# Reshaping an antibody against the regulator of nucleoside diphosphate kinase

The target is the regulator of nucleoside diphosphate kinase, a protein from Gammaproteobacteria. The site on it combines strands, neighboring loops and a little helix, and the binder is an antibody Fv, the paired variable domains of a heavy and a light chain.

Target sequence, which may be one domain of the protein: MQDLTHIPIFVKQSDFQVLSEFLKRNRSEAALDLQSEIDRADIVADSDYKNDFVCIDSTVTFIDLDSSAQTRVMLVMPWQANVTQLKISVLSPIGCALLGLQQGSEIEWPLLNGKVRRLSVLGIEIPDTSNQRSRVASVS

Starting antibody: VH: QVQLQQSGAELMKPGASVKISCKSTGYSILDSPIEWIKQRPGHGLEWIGEIFALLRAINYNEKFKGKATFTADTSSNTAYMQLSSLTFEDSAVYYCARAVNYGGGLYMAYWGQGTSVTVSS VL: DIVMTQSPSSLSASLGGRVTITCKASQDISNYIGWYQHRPGKGPRLLIHYASRLAPGIPSRFSGGGSGRDYSFNISNLEPEDIATYYCLQISSPPTFGGGTKLEIK

This is the structural model for those sequences.
Amino acid sequence: MQDLTHIPIFVKQSDFQVLSEFLKRNRSEAALDLQSEIDRADIVADSDYKNDFVCIDSTVTFIDLDSSAQTRVMLVMPWQANVTQLKISVLSPIGCALLGLQQGSEIEWPLLNGKVRRLSVLGIEIPDTSNQRSRVASVS
Amino acid sequence: QVQLQQSGAELMKPGASVKISCKSTGYSILDSPIEWIKQRPGHGLEWIGEIFALLRAINYNEKFKGKATFTADTSSNTAYMQLSSLTFEDSAVYYCARAVNYGGGLYMAYWGQGTSVTVSS
Amino acid sequence: DIVMTQSPSSLSASLGGRVTITCKASQDISNYIGWYQHRPGKGPRLLIHYASRLAPGIPSRFSGGGSGRDYSFNISNLEPEDIATYYCLQISSPPTFGGGTKLEIK
Repeated sequence: MQDLTHIPIFVKQSDFQVLSEFLKRNRSEAALDLQSEIDRADIVADSDYKNDFVCIDSTVTFIDLDSSAQTRVMLVMPWQANVTQLKISVLSPIGCALLGLQQGSEIEWPLLNGKVRRLSVLGIEIPDTSNQRSRVASVS
Repeated sequence: QVQLQQSGAELMKPGASVKISCKSTGYSILDSPIEWIKQRPGHGLEWIGEIFALLRAINYNEKFKGKATFTADTSSNTAYMQLSSLTFEDSAVYYCARAVNYGGGLYMAYWGQGTSVTVSS
Repeated sequence: DIVMTQSPSSLSASLGGRVTITCKASQDISNYIGWYQHRPGKGPRLLIHYASRLAPGIPSRFSGGGSGRDYSFNISNLEPEDIATYYCLQISSPPTFGGGTKLEIK
């Protein structure tokens, strides 16, 4: 987690506002880590956002460069989390690490046993309310 | 071929702990969640929780918090569930399962053969 | 938690016949439901995901449908290997199973 401070991250202004309000009320160790991440981020006005970095409600496809396995998750606020539906809390270690990453970014990701994997962000999709279900549900 | 091989049957005393293993062949336990399920006679199937090792994500059914603990060892490609402070209510068959993303969520696609735990005094 | 009410609890049918099993969810689950076959002595087997989609390698005599809160599962052209208990599972959160349907062939 802390080794990620050298990778540039970006936070959409509306996300920064929502997260800042949430973090005022939630002071866990995970919340402090997330606060540290958003405090170092470049804040991007919503009108300037070009679907080029991971936001709240983004669907992120990333690849484990060591195994070539791909994983697709949606980054959500903590009360929306559902791992069975691949909705990952922004407070989770992986959620915090993904927030603000640009497409093509590589990160070193420590596993529970301390081994380090290399992950790369392959794609970022944001919800279009008219098509949100089809984007999440359609793989075949 | 994807297979999950669970450890053998356990006969335990109340108050003890037991650790059930779930060894994967044909895929890495890192790459998808491992689910744990309890089946007591007459009670059907009950989800205990899950571990998604790549994401460092562990989620427990509220009913099993404090009862079950999940770990994973990627070097042996084996997931574990420990059940603590065993009671008669913990007598059941326990399954592990690999969740697979079929483009509409994660479904428990591959299951182990089950591990019978019997708690008796 | 979302309660899955599965009907019937047991079922008897003839070889070559057709059976229908239903699950009703306590709230809208938006097709996030799978159907499983559990034969004695084996782990469960996924047959249907996302309400109606066949899992890999599953023959088309298995089918599923429904929407919202009301879901169904069908087996046509029953074979002896279909003797099993069948379960629905919703995956919205937390995952919950229906009570199961024990199928017998007479």

Residues are numbered sequentially along each chain, not by an antibody scheme. In the starting design, the heavy CDR-H2 loop covers a largely hydrophobic area: heavy Leu55 rests against target Phe62, Ile88 and Ile94, while heavy Arg56 lies along target Trp109 to Leu112. Heavy CDR-H3 and the light chain meet the target loop running from Asn82 to Leu86.

Structures and outcomes alike come from computer prediction, and none is measured in an assay.

1. What happens with tyrosine in place of heavy Leu106 and histidine in place of light Tyr32? Predicted affinity is about level with the start, which remains the running best. Heavy Leu106, in CDR-H3, sits against target Thr84 and Leu86 and shares a backbone-to-backbone hydrogen bond with Thr84. Light Tyr32, in CDR-L1, leans on target Gln85. The mutant cannot be placed reliably on the target, so its contacts are unknown, and the effects of the two changes cannot be separated.

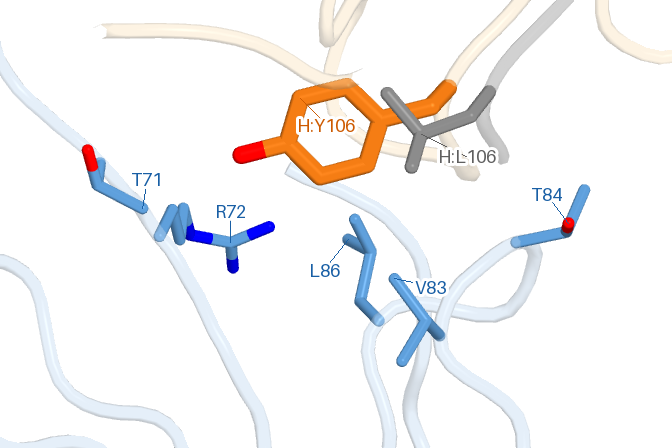
Tyrosine in place of heavy Leu106, with the old side chain gray, the new one orange and target residues, including Val83, Thr84 and Leu86, blue. Throughout, dashed lines are the polar contacts of just the one model drawn; the description keeps to bonds found in a majority of the models.

2. How does aspartate fare in place of heavy Phe52? The predicted effect is negative. The original CDR-H2 ring lies against Thr71 on a target strand. Trading it for a small, charged group plausibly gives up useful nonpolar surface, although the mutant's pose is too uncertain to confirm this.

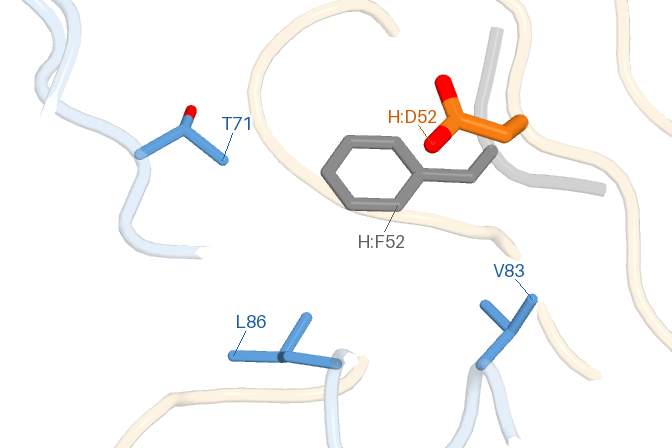
Aspartate in place of heavy Phe52, overlaid on the earlier design's pose with target Thr71, Val83 and Leu86.

3. What about glutamine in place of heavy Ile58? This mutant scores below the running best. The isoleucine, also in CDR-H2, only grazes target Leu112, and no dependable pose emerges with glutamine. A polar amide may suit that neighbor or the antibody's own loop less well, but so faint a contact explains little.

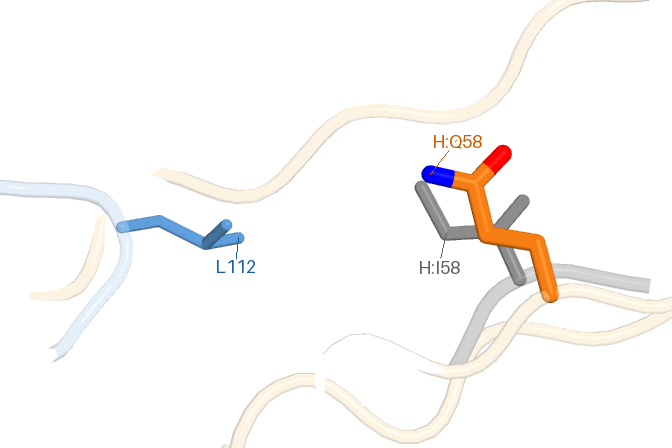
Glutamine in place of heavy Ile58, shown with target Leu112.

4. What does leucine do in place of heavy Gly103? The change is computed to be unfavorable. This CDR-H3 glycine has no consistent contact with the target, and the mutant's placement is unresolved, so contacts do not account for the result. Glycine permits backbone shapes that other residues resist, but whether that matters here is unknown.

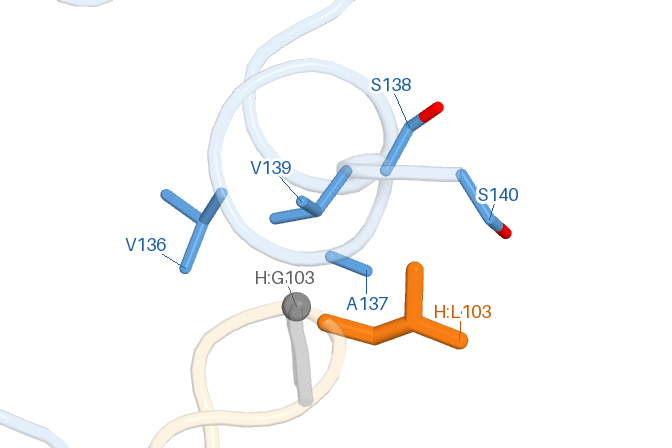
Leucine in place of heavy Gly103, superimposed on the earlier design's pose with target Val136 through Ser140.

5. What follows from leucine in place of heavy Ala99 together with glycine in place of light Ser93? Predicted affinity rises sharply, and both changes enter the running best. In CDR-H3, the alanine has no lasting target contact, whereas the longer leucine reaches target Thr84. In CDR-L3, the serine brushes target Asn82, and the glycine brushes Asn82 and Thr84. Heavy Pro33 also comes to rest on target Val83. The leucine may fill a gap while the glycine makes room for the target loop, but neither change is tested alone, so the credit belongs to the pair.

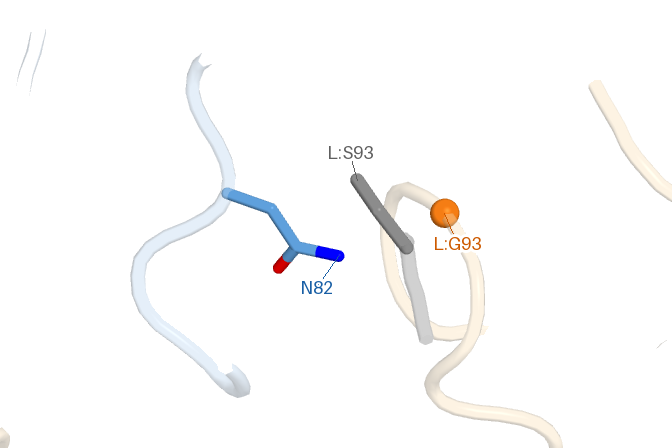
Glycine in place of light Ser93, shown with target Asn82.

6. How does the design respond to isoleucine in place of heavy Gly105? It is more likely to bind, by the model, and the change is carried forward. The CDR-H3 glycine merely skims target Thr84, while isoleucine settles against target Gln85. Glutamine has a polar tip, but its methylene groups offer surface to a hydrocarbon side chain, which may explain the gain. Nearby, target Gln85 switches its hydrogen bond from the backbone of light Ile91 to that of light Ser92.

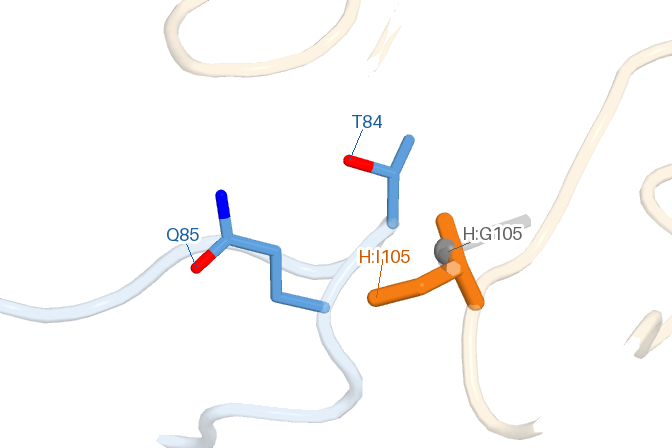
Isoleucine in place of heavy Gly105, beside target Thr84 and Gln85.

7. What is the effect of tryptophan in place of heavy Leu106? Predicted affinity falls steeply. In the running best, this leucine nestles among target Val83, Thr84 and Leu86, with its backbone bonded to that of Thr84. The model finds no trustworthy arrangement for the mutant. A broad, rigid indole may be a poor match for the space that leucine occupies.

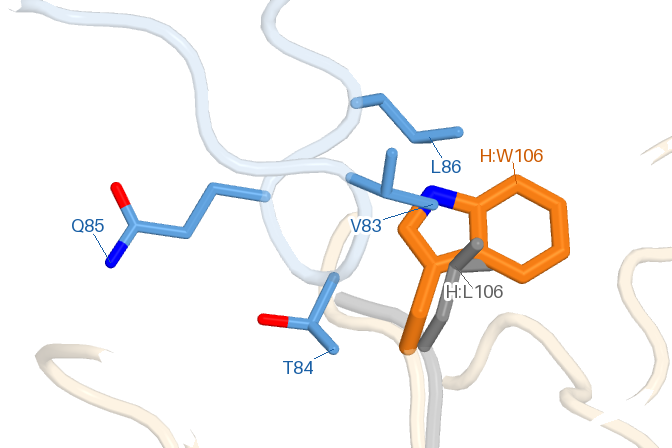
Tryptophan in place of heavy Leu106, overlaid on the earlier design's pose with target Val83 through Leu86.

8. And isoleucine in place of heavy Ala57? The predicted effect is positive, making this mutant the running best. Alanine makes no steady contact from this CDR-H2 position, but isoleucine reaches Ile88 on a target strand. The added branched hydrocarbon probably extends the hydrophobic patch already formed around heavy Leu55.

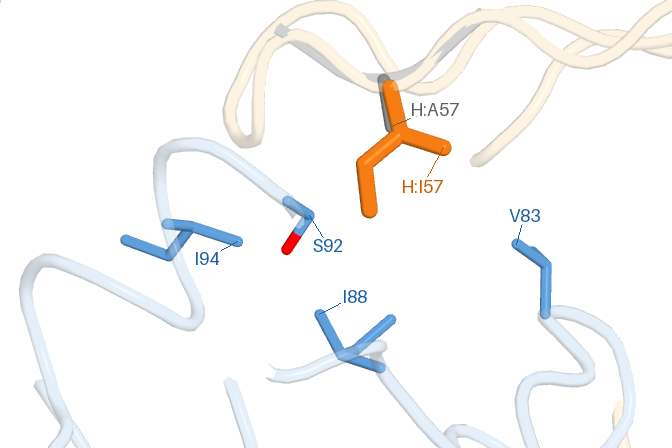
Isoleucine in place of heavy Ala57, with target Val83, Ile88, Ser92 and Ile94.

9. Where does isoleucine in place of heavy Phe52 leave the design? It scores below the running best. By now the phenylalanine makes only glancing contact with target Val83. Isoleucine sits more firmly against that valine, but heavy Leu55 loses its contact with target Ile88. The ring may help position the rest of CDR-H2, which would also fit the result with aspartate.

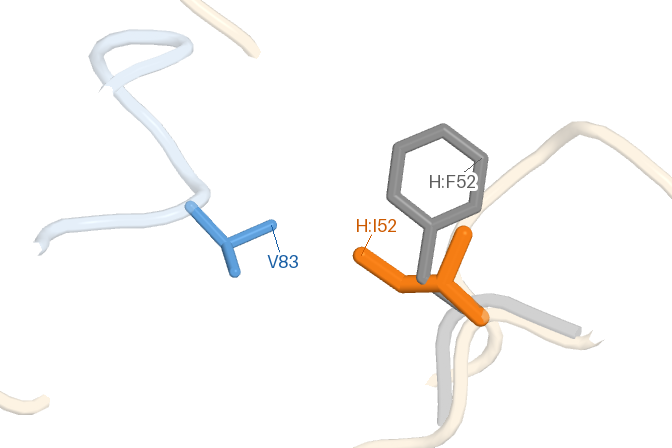
Isoleucine in place of heavy Phe52, next to target Val83.

10. What comes of arginine in place of light Gly93? By the model, this mutant is less likely to bind. Where glycine just brushes target Asn82, arginine forms a hydrogen bond to target Thr84. However, the backbone of neighboring light Ser92 loses its hydrogen bonds to target Asn82 and Gln85. Accommodating the long side chain seems to cost more than its new bond returns.

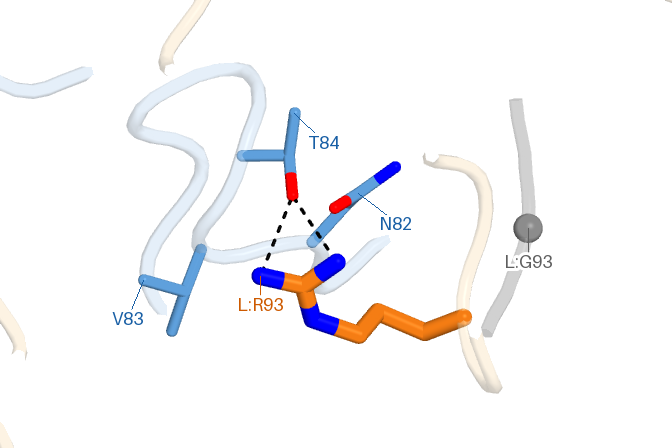
Arginine in place of light Gly93, with target Asn82, Val83 and Thr84.

11. What about glycine in place of heavy Asp31, paired with phenylalanine in place of light Ile91? The predicted effect is neutral, and neither change is kept. In CDR-H1, glycine gives up the aspartate's marginal contact with target Ala69. In CDR-L3, phenylalanine rests on target Thr84 as isoleucine does, and its backbone still bonds to Asn82 but exchanges Thr84 for Gln85. Heavy Thr74, in the framework, regains a hydrogen bond to target Asn113 seen at the start. These shifts may be minor or may cancel.

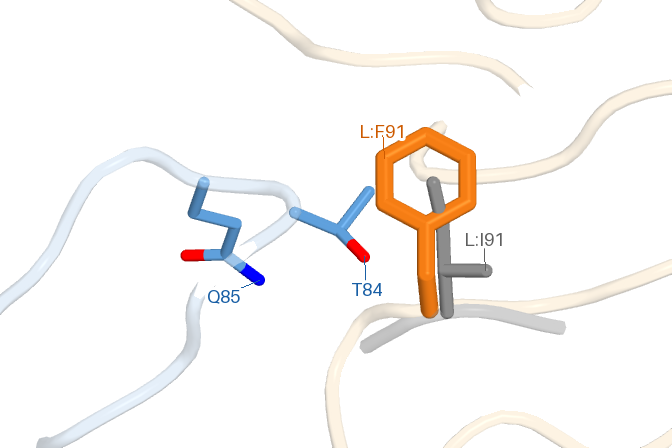
Phenylalanine in place of light Ile91, beside target Thr84 and Gln85.

12. How does aspartate do in place of heavy Gly103? Predicted affinity hardly moves, so glycine stays. Neither residue engages the target consistently. Since leucine here is computed to be unfavorable in the starting design, the position may tolerate a small polar group more readily than a larger hydrophobic one, though the two backgrounds differ.

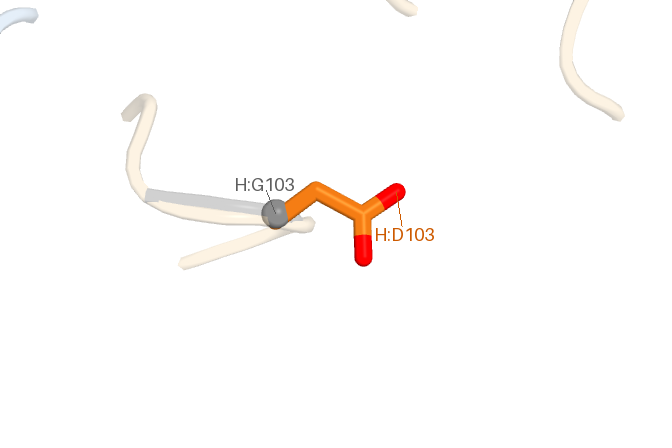
Aspartate in place of heavy Gly103, with no target residue near enough to draw.

13. What happens with glycine in place of light Ser92? The change is computed to be unfavorable. The backbone hydrogen bonds from this position to target Asn82 and Gln85 persist, so the contacts offer no explanation. One possibility is that glycine loosens CDR-L3, making its bound shape harder to hold.

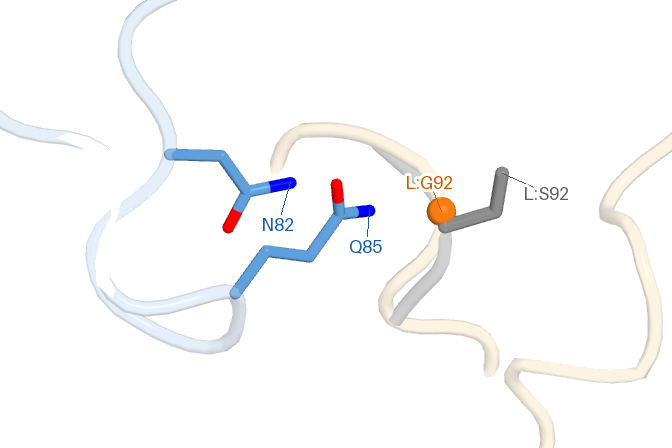
Glycine in place of light Ser92, with target Asn82 and Gln85.

14. What does phenylalanine do in place of heavy Leu106? Predicted affinity falls. Like leucine, it lies against target Thr84 and Leu86 and keeps the backbone hydrogen bond with Thr84. The unchanged partners leave the loss unexplained, although a flat ring may fit this surface less snugly than a branched chain.

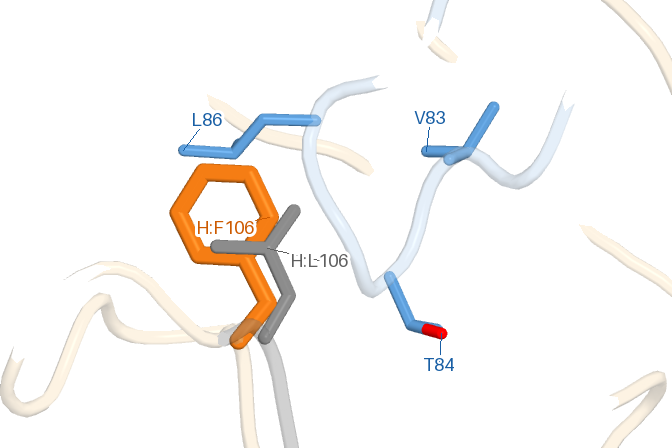
Phenylalanine in place of heavy Leu106, among target Val83, Thr84 and Leu86.

15. How do aspartate in place of heavy Gly104 and arginine in place of light Ser92 fare together? The mutant scores about even with the running best and is set aside. The CDR-H3 glycine only skims target Thr84, Gln85 and Leu86, whereas aspartate forms a salt bridge with target Arg72. The light chain's new arginine preserves the backbone bonds to target Asn82 and Gln85, but heavy Ile105 no longer rests on Gln85. That loss may offset whatever the charge pair contributes.

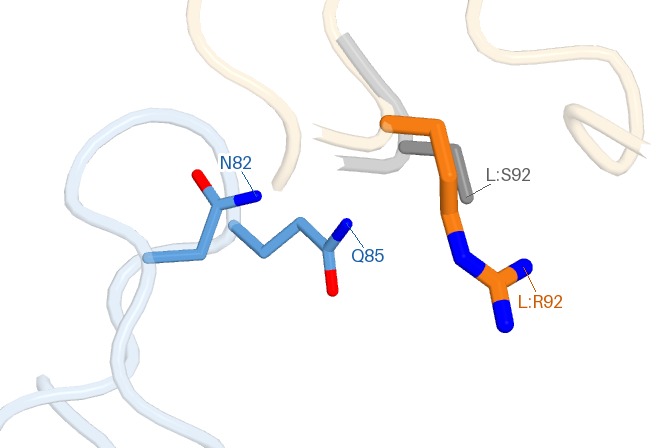
Arginine in place of light Ser92, shown with target Asn82 and Gln85.

16. What results from histidine in place of heavy Leu106? The predicted effect is strongly negative. Histidine still meets target Leu86, but lacks leucine's packing and backbone hydrogen bond with Thr84, and the pose shifts. Heavy Ile105 comes away from target Gln85, and the backbones of light Ile91 and Ser92 lose their bonds to target Thr84 and Gln85, respectively. A polar ring here appears to unsettle how both chains hold the target loop.

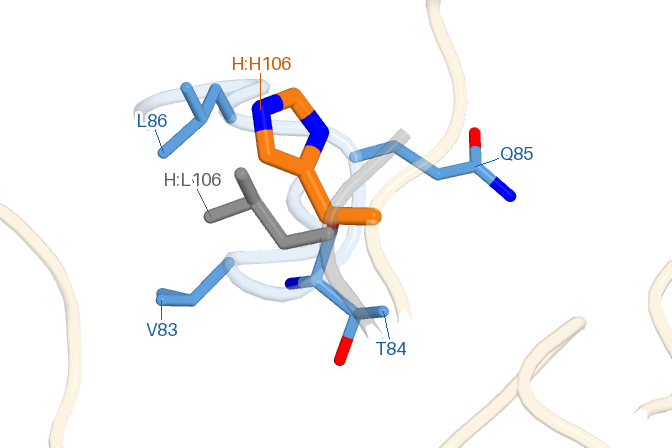
Histidine in place of heavy Leu106, with target Val83 through Leu86.

The best design overall is mutant 8. It carries isoleucine in place of heavy Ala57, leucine in place of heavy Ala99, isoleucine in place of heavy Gly105 and glycine in place of light Ser93. Its predicted affinity is far above that of the start, and its interface is modelled with confidence.

Final antibody: VH: QVQLQQSGAELMKPGASVKISCKSTGYSILDSPIEWIKQRPGHGLEWIGEIFALLRIINYNEKFKGKATFTADTSSNTAYMQLSSLTFEDSAVYYCARLVNYGGILYMAYWGQGTSVTVSS VL: DIVMTQSPSSLSASLGGRVTITCKASQDISNYIGWYQHRPGKGPRLLIHYASRLAPGIPSRFSGGGSGRDYSFNISNLEPEDIATYYCLQISGPPTFGGGTKLEIK

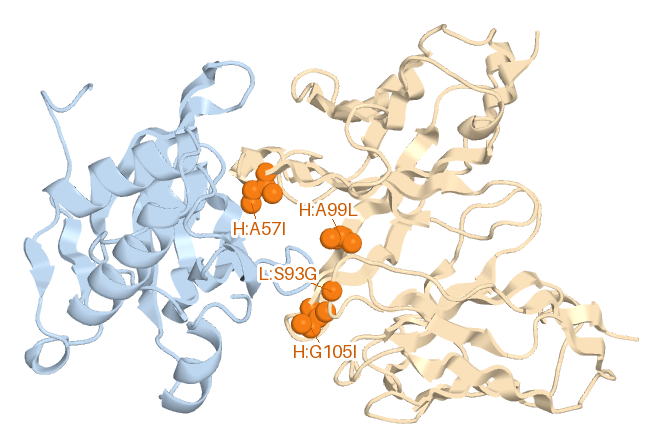
The whole final complex, with the target pale blue, the antibody pale orange and the side chains that differ from the start as orange spheres.

So what does this target want from a binder? On its hydrophobic patch, the predictions favor branched, nonpolar side chains: heavy Leu55 against target Phe62, Ile88 and Ile94, joined by heavy Ile57 at Ile88. Alongside them, heavy Leu30, Leu54 and Arg56 engage the target stretch from Trp109 to Leu112, although no mutant tests those positions or heavy Leu55.

At the target loop from Asn82 to Leu86, the predictions favor aliphatic packing combined with backbone hydrogen bonds. Heavy Leu106 supplies both at target Thr84, heavy Ile105 and light Tyr32 cover Gln85, and heavy Pro33 and Glu50 meet Val83. The backbones of light Ile91 and Ser92 bond to the loop's polar residues. Heavy Leu99 and light Gly93 are favored as a pair, though neither is a firm contact in the final model.

The predictions also favor keeping heavy Phe52 and Ile58, and avoiding leucine at heavy 103, glycine at light 92 and arginine at light 93. No ring tried improves on heavy Leu106: phenylalanine is computed to be unfavorable, tryptophan and histidine strongly so, and tyrosine only draws level, in a paired change with an uncertain pose. A new hydrogen bond or salt bridge brings no predicted gain in the mutants where it comes at the expense of existing contacts with this loop.